# Nanobody substitutions against a PIN family toxin

The target is the putative toxin-antitoxin system toxin component, PIN family, from Kroppenstedtia eburnea.

Target sequence: MSENQFRVLVDTSALISAMLFRGESRKFLETILEKHRLVLSTFIISETSRVVAKKFPDQLGFWDRQLSQMSFELVYTPEDFSQLDLPQIRDENDLPILASAVISQPDLIVTGDKDFKSPEIQEYFAIYTPGEFLRFFESEE

Starting nanobody, numbered sequentially: QVQLQESGGGLVQPGGSLRLSCAASGTIGYKSNLGWYRQAPGKERELVASILGDIMPNYAESVEGRFTISRDNVKNTLYLQMNSLKPEDTAMYYCRDSRTGSWGQGTQVTVSS

In silico complex, binder last:
């Protein structure tokens, strides 16, 4: 069991989708919580909470309760990451996610963002979509 | 430090098959992200396929459906099965362990009539 337990960093949009919506999006998060180790950064928590407050305000209470009930490894993302050696990424708004990954050193990143599938980023990190994660990490469901 | 050695390259006709091997000098952990890269003359090195652990592969679009990456944890060996080979697959092929940043020396694959 421990040999197959991965530390999995989940980006902001994938986390929001998994926690607020049902179906396949939720299933990948449940697999991480049950069989692996969820990694979140202070940036990811604050950014997801900000987006939920802005775009889904009637679900903010539910969001806060779900976060408080989840078990995860929390890592600190500094506000200034200019000293970090980060891979190139097209959308600079994704830089804090990359910084979170460089600091936390996860075994893989789950994201639906195609910008993370670039050659530059894949040299540093294993990148999978929620659907890809489900297909490969759920062997008997 | 793990050392990597590629083998299995050669000359093959279009439509043919080759199987590349990458032998590691030490134990490869289940959390290793191992990959095959290739570099054609005058081009930059590109990712061909990678595998996290022994169950989760990832492929470049140009090789999906034709190439299969796998590993044998008993032999500490990474494989690339290459089917339906095309002239554009001609390149030096390298294996890499992304955790250590280690590269092999490469094995040449040439697809020509």

Every structure and effect reported here comes from computational prediction, not from measurement.

## Trial 1: Gly29Phe/Ile55Phe

What do aromatic rings do in the binder's CDR1 and CDR2 loops?

Result: The pair is predicted to weaken binding. Beforehand, Gly29 has no steady contact and Ile55 only grazes target Phe136. The variant cannot be placed reliably, so neither ring can be singled out.

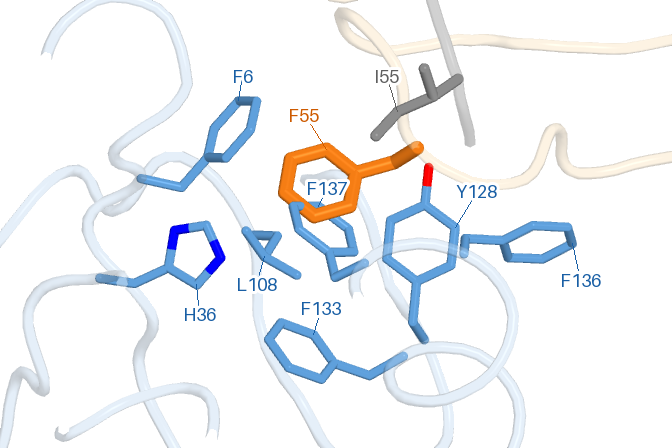
Ile55Phe laid onto the earlier pose near target Phe136 and Phe137, with the old side chain gray, the new one orange and target residues blue. Dashes in these pictures mark polar contacts in a single prediction; the text follows the consensus of the predictions, so the two can differ.

## Trial 2: Tyr30Lys/Ile55Leu

How do lysine in CDR1 and leucine in CDR2 fare?

Result: The variant ranks worse. Binder Tyr30 packs against target Glu3, Asn4 and Phe6 and hydrogen-bonds to the nearby backbone. Losing its ring may matter, but the pose is uncertain and Ile55 changes too.

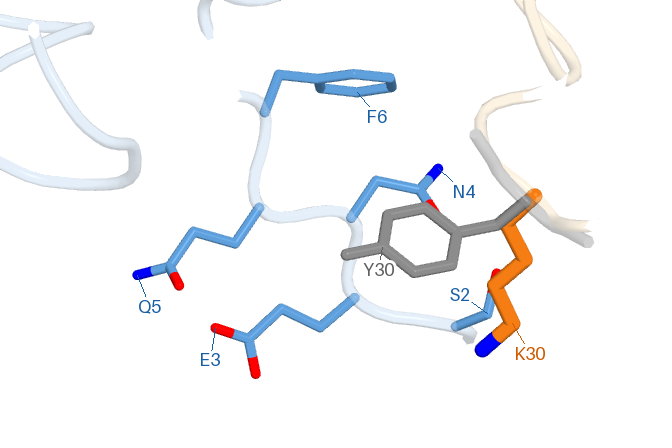
Tyr30Lys with target Ser2 through Phe6.

## Trial 3: Asn33Leu/Ser98Ala

What happens when polar side chains in CDR1 and CDR3 turn nonpolar?

Result: Predicted affinity increases greatly, and both substitutions are carried forward. Binder Asn33 touches target Ala126, while leucine also reaches Phe125, plausibly suiting this nonpolar stretch of loop. Ala98, like serine, only brushes target Glu123. Binder Arg96 gains a salt bridge to Glu123, though some contacts disappear, including binder Asn58's hydrogen bond to target Gln122. The credit belongs to the pair.

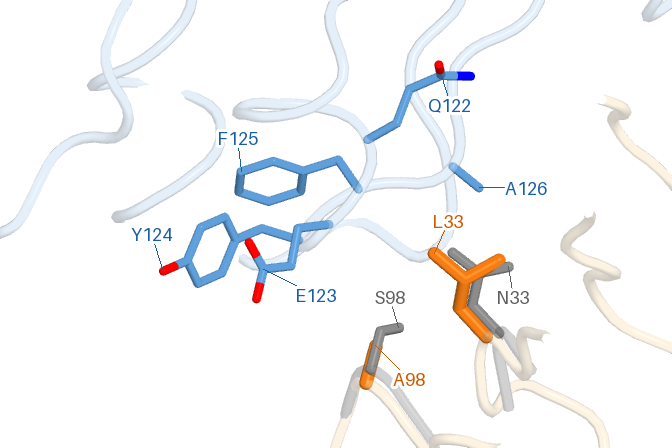
Asn33Leu/Ser98Ala with target Glu123, Phe125 and Ala126.

## Trial 4: Asn58Gln

What does a longer amide do in CDR2?

Result: It gives a poorer predicted binder. Gln58 keeps asparagine's hydrogen bond to the backbone of target Ile127, adds one to Gln122 and packs against Tyr128. These gains leave the decline unexplained.

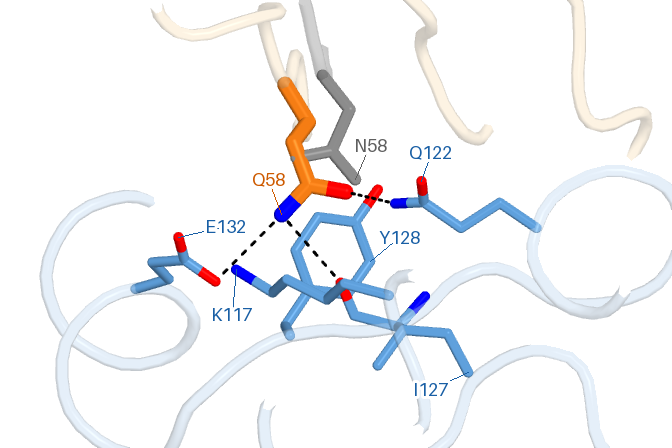
Asn58Gln with target Gln122, Ile127 and Tyr128.

## Trial 5: Asn58Met/Ala98Arg

How do long side chains fare at these CDR2 and CDR3 positions?

Result: They are predicted to weaken binding greatly. Methionine lacks the amide of Asn58, which bonds to the target's Ile127 backbone, and arginine adds bulk where Ala98 skims target Glu123. With no trustworthy pose, either could be responsible.

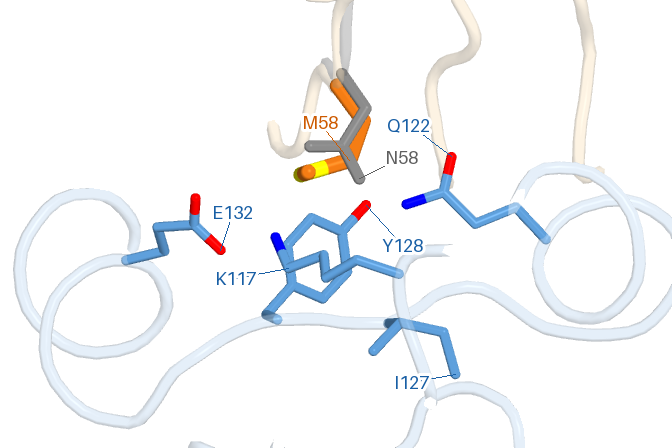
Asn58Met with target Gln122, Ile127 and Tyr128.

## Trial 6: Gly29Ser

What follows from giving this CDR1 glycine a small side chain?

Result: Predicted affinity increases, and Ser29 joins the best design so far. Neither residue touches the target steadily, so contacts offer no explanation. Serine might restrain the loop in a useful shape.

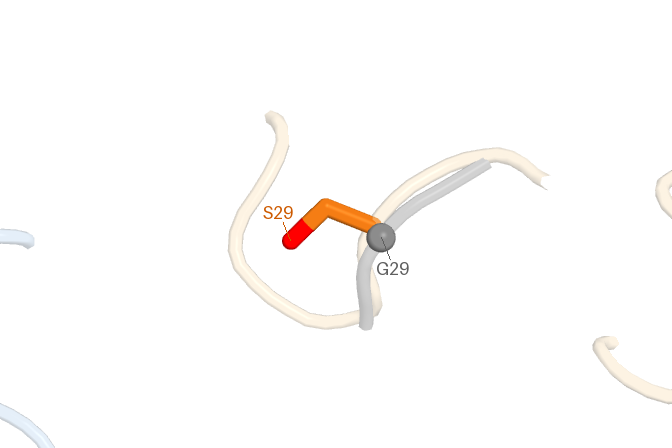
Gly29Ser, with no target residue close enough to draw.

## Trial 7: Leu52Phe/Met56Tyr

How do aromatic rings compare with aliphatic chains in CDR2?

Result: The variant ranks far worse. Binder Leu52 lies against target Phe6, Leu108, Ala126 and Tyr128, and Met56 against Phe6, Tyr128, Phe136 and Phe137. Rigid rings may crowd this hydrophobic patch, although no dependable pose emerges to show it.

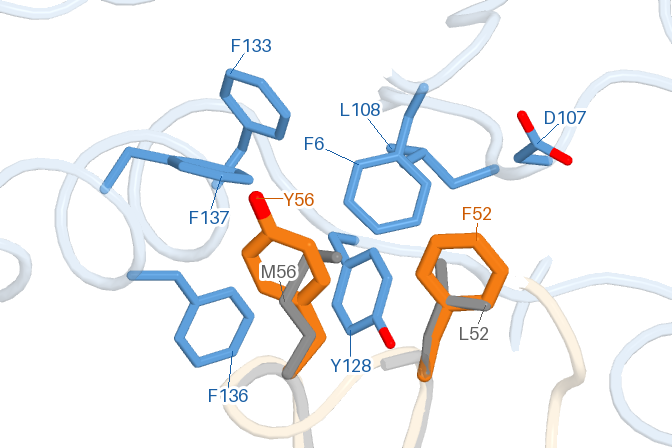
Leu52Phe/Met56Tyr laid onto the earlier pose near target Phe6, Leu108, Tyr128 and Phe136.

## Trial 8: Pro57Gly

What does a more flexible CDR2 backbone do?

Result: The substitution is predicted to weaken binding. Pro57 rests on target Phe136, which glycine hardly reaches. Despite new contacts from binder Ile55 and Asn58, neighboring Met56 loses its packing on target Phe6, Tyr128 and Phe137, suggesting that proline holds it in position.

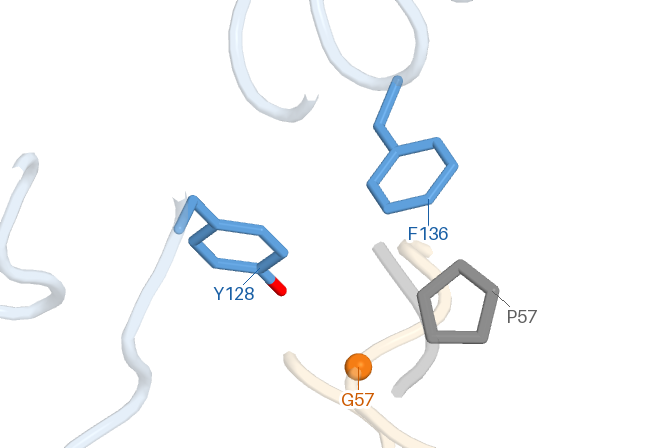
Pro57Gly with target Tyr128 and Phe136.

## Trial 9: Ile55Phe

What does phenylalanine do here on its own?

Result: Predicted affinity is essentially unchanged, and isoleucine stays. Binder Ile55 now packs against target Phe137 and Glu140. The ring adds Phe136, while binder Tyr30 loses target Glu3. Either large hydrophobic side chain seems to serve.

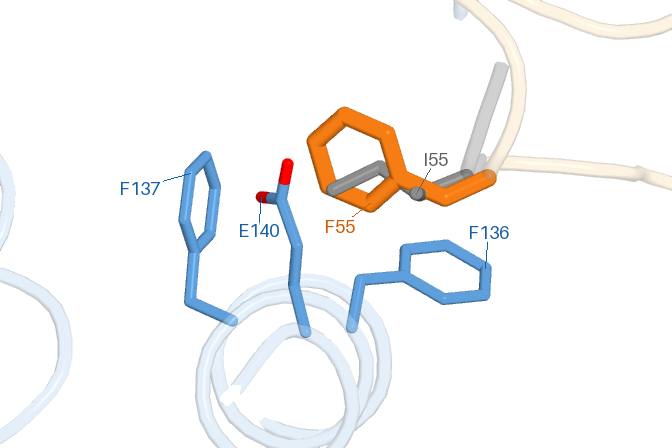
Ile55Phe with target Phe136, Phe137 and Glu140.

## Trial 10: Tyr30Ile/Met56Leu

How do branched side chains fare at these CDR1 and CDR2 positions?

Result: They make a much poorer predicted binder. Ile30 keeps target Glu3 but gives up tyrosine's contacts with Asn4 and Phe6. Leu56 retains target Tyr128 and Phe136 but loses Phe6 and Phe137. Both withdraw from Phe6, so either may contribute.

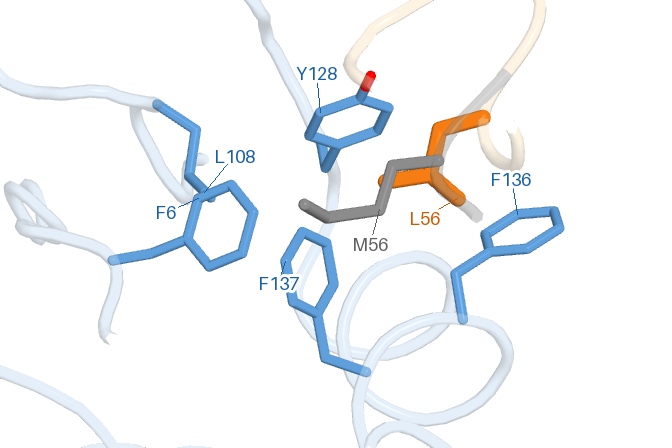
Met56Leu with target Phe6, Tyr128, Phe136 and Phe137.

## Trial 11: Asn58Gln

How does glutamine fare now that Ser29 is present?

Result: It again ranks worse. Binder Asn58 is only loosely in touch with the target here, whereas glutamine hydrogen-bonds to Glu132 and the Ile127 backbone and packs on Tyr128. Binder Leu52 loses target Ala126, but the contacts give no clear cause. Extra hydrogen bonds need not improve a design.

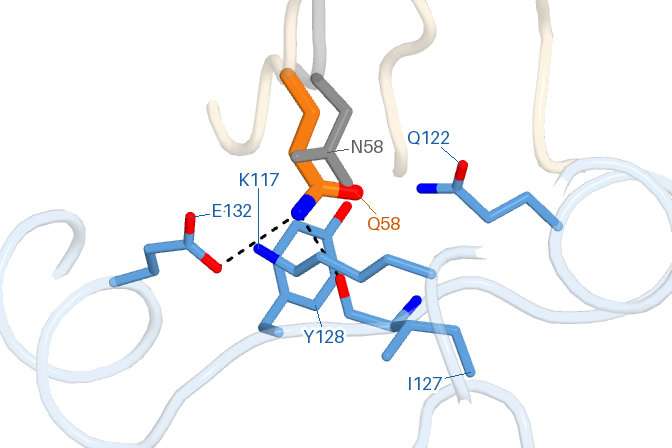
Asn58Gln with target Ile127, Tyr128 and Glu132.

## Trial 12: Asp54Asn

What happens when this CDR2 residue loses its charge?

Result: Predicted affinity decreases sharply. Neither side chain contacts the target steadily, yet binder Ile55 loses target Phe137 and binder Arg96 loses its salt bridge to target Glu123. Aspartate may act indirectly, through loop shape or overall charge.

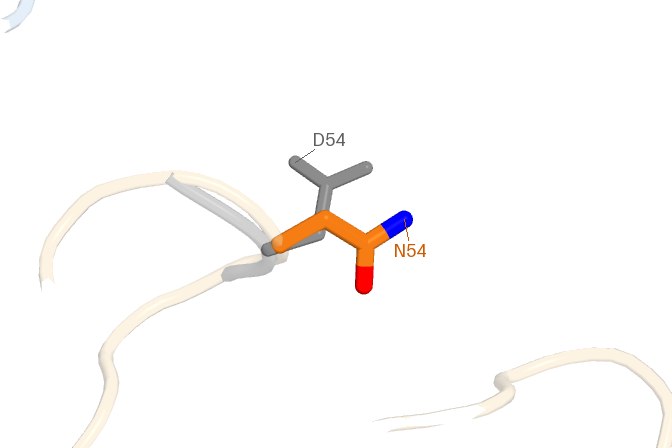
Asp54Asn, with no target residue close enough to draw.

## Trial 13: Leu33Ile/Arg96Tyr

What do isoleucine in CDR1 and tyrosine in CDR3 bring?

Result: The pair is predicted to weaken binding substantially. Binder Leu33 covers target Phe125 and Ala126, while Arg96 grips target Glu123 by both side chain and backbone. Tyrosine cannot form that salt bridge, but the pose is unreliable and isoleucine may share the blame.

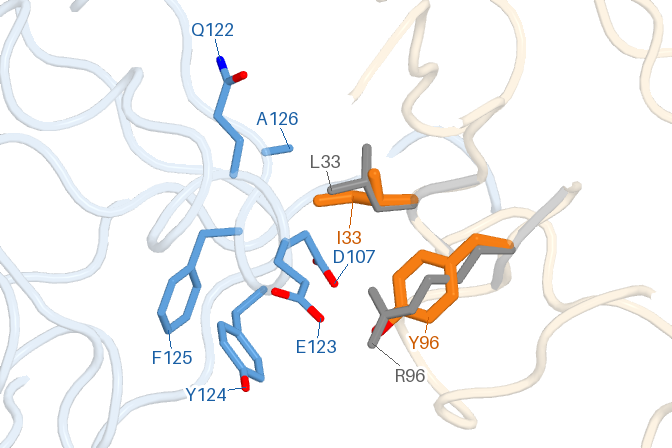
Leu33Ile/Arg96Tyr laid onto the earlier pose near target Glu123, Phe125 and Ala126.

## Trial 14: Ile55Ala

How does a small side chain fare at this CDR2 position?

Result: The variant ranks far worse. Alanine gives up isoleucine's packing against target Phe137 and Glu140 and merely grazes Phe136. Since phenylalanine is tolerated, the position appears to need hydrophobic bulk more than an exact shape.

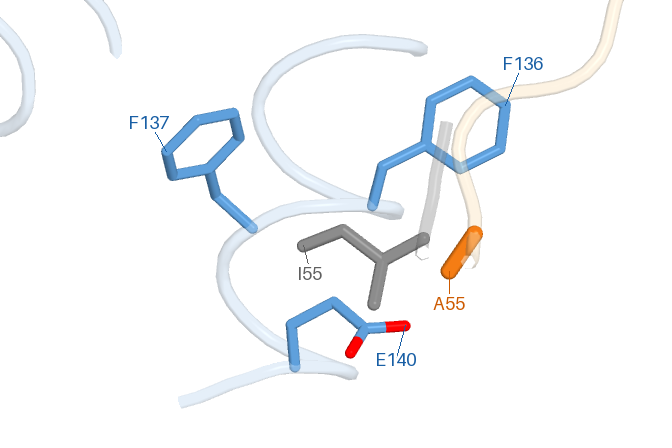
Ile55Ala with target Phe136, Phe137 and Glu140.

## Trial 15: Gly53Asp

What does an added carboxylate do in CDR2?

Result: It gives a better predicted binder and is carried forward. Glycine has no steady contact, whereas Asp53 hydrogen-bonds to target Ser2 and Asn4 and packs on Phe6, probably anchoring the polar N-terminal loop. Binder Tyr30 trades target Glu3 for a backbone hydrogen bond to Gln5, and binder Lys31 releases Gln5 and Phe6.

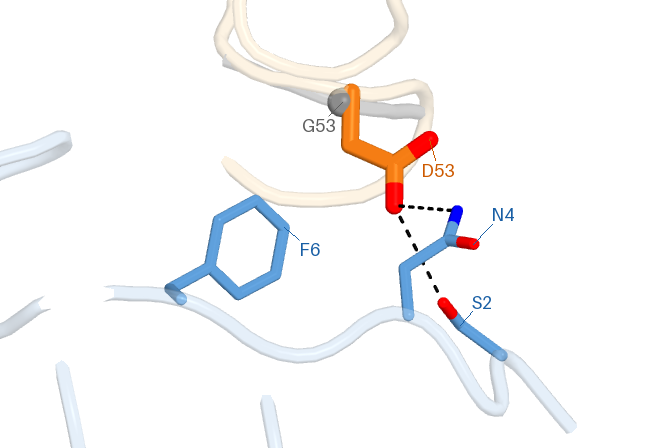
Gly53Asp with target Ser2, Asn4 and Phe6.

## Trial 16: Leu52Lys

How does a positive charge fare next door?

Result: Predicted affinity decreases steeply. Lys52 keeps leucine's contacts with target Phe6 and Leu108, adds Ala126 and hydrogen-bonds to the Asp107 backbone. That bond probably fails to repay the cost of placing a charge against hydrophobic strand residues.

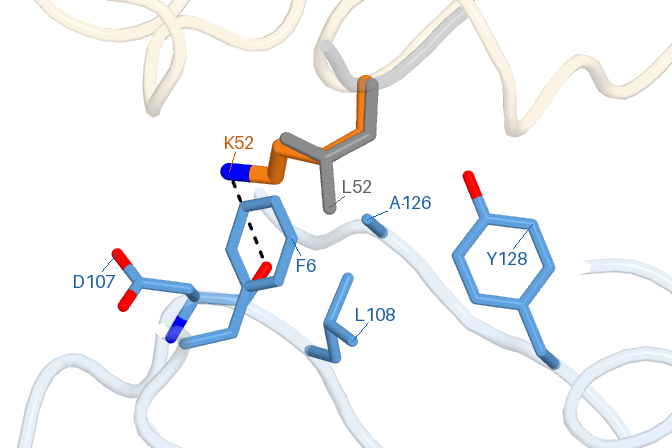
Leu52Lys with target Phe6, Asp107, Leu108 and Ala126.

## Trial 17: Met56Leu

What does leucine do here on its own?

Result: The variant is a much poorer predicted binder. Leu56 keeps the backbone hydrogen bond to target Tyr128 and the packing on Tyr128, Phe136 and Phe137, but loses Phe6 and Leu108. Methionine's longer, unbranched chain apparently spans the patch in a way leucine cannot.

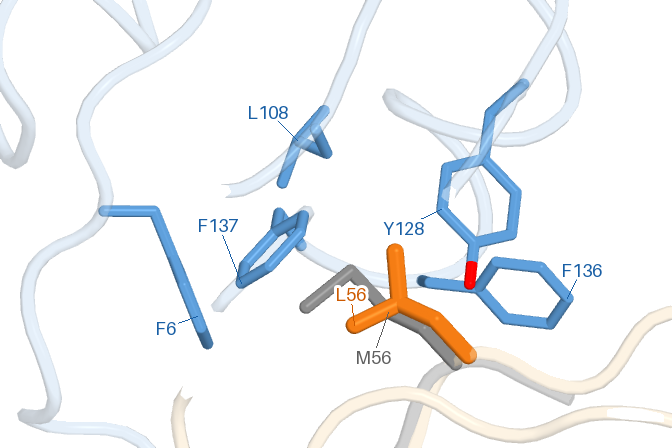
Met56Leu with target Phe6, Leu108, Tyr128, Phe136 and Phe137.

## Trial 18: Ser29Gly/Asp53Ser

What happens with glycine back in CDR1 and serine in CDR2?

Result: The design ranks far worse. Binder position 29 still makes no steady contact. Ser53 lacks aspartate's hydrogen bonds to target Ser2 and Asn4 and scarcely touches Phe6. Each substitution removes an earlier gain, so both may contribute.

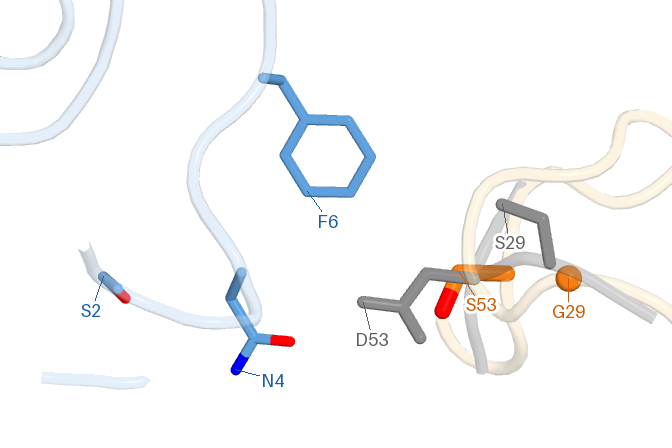
Ser29Gly/Asp53Ser with target Ser2, Asn4 and Phe6.

## The final design

The best design overall comes from trial 15 and carries Gly29Ser/Asn33Leu/Gly53Asp/Ser98Ala. It ranks far better than the start, and its interface is predicted with confidence.

Final sequence: QVQLQESGGGLVQPGGSLRLSCAASGTISYKSLLGWYRQAPGKERELVASILDDIMPNYAESVEGRFTISRDNVKNTLYLQMNSLKPEDTAMYYCRDARTGSWGQGTQVTVSS

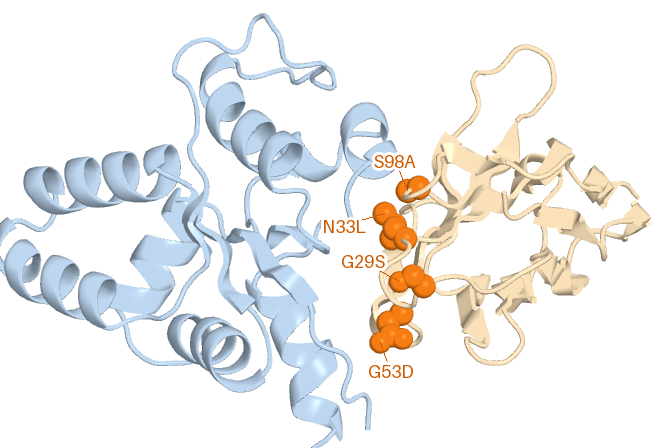
The whole final complex, with the target pale blue, the binder pale orange and side chains that differ from the start as orange spheres.

## What this target wants from a binder

The predictions favor hydrophobic CDR2 residues over target Phe6, Leu108, Tyr128, Phe136 and Phe137: leucine at binder position 52, isoleucine or phenylalanine at 55, and the long, flexible methionine at 56, with proline beside it at 57.

Around that patch, they favor binder Asp53 hydrogen-bonding to target Ser2 and Asn4. The best model also has binder Tyr30 on target Asn4 and Phe6, Leu33 on Phe125 and Ala126, and salt bridges from binder Lys31 and Arg96 to target Asp107 and Glu123, though none of these binder residues is tested alone. Binder Ser29 and Asp54 are preferred despite making no steady contact.

The predictions disfavor lysine at binder position 52, neutralizing 54, shrinking 55, branching at 56, glycine at 57 and lengthening 58, even when the substitution adds contacts.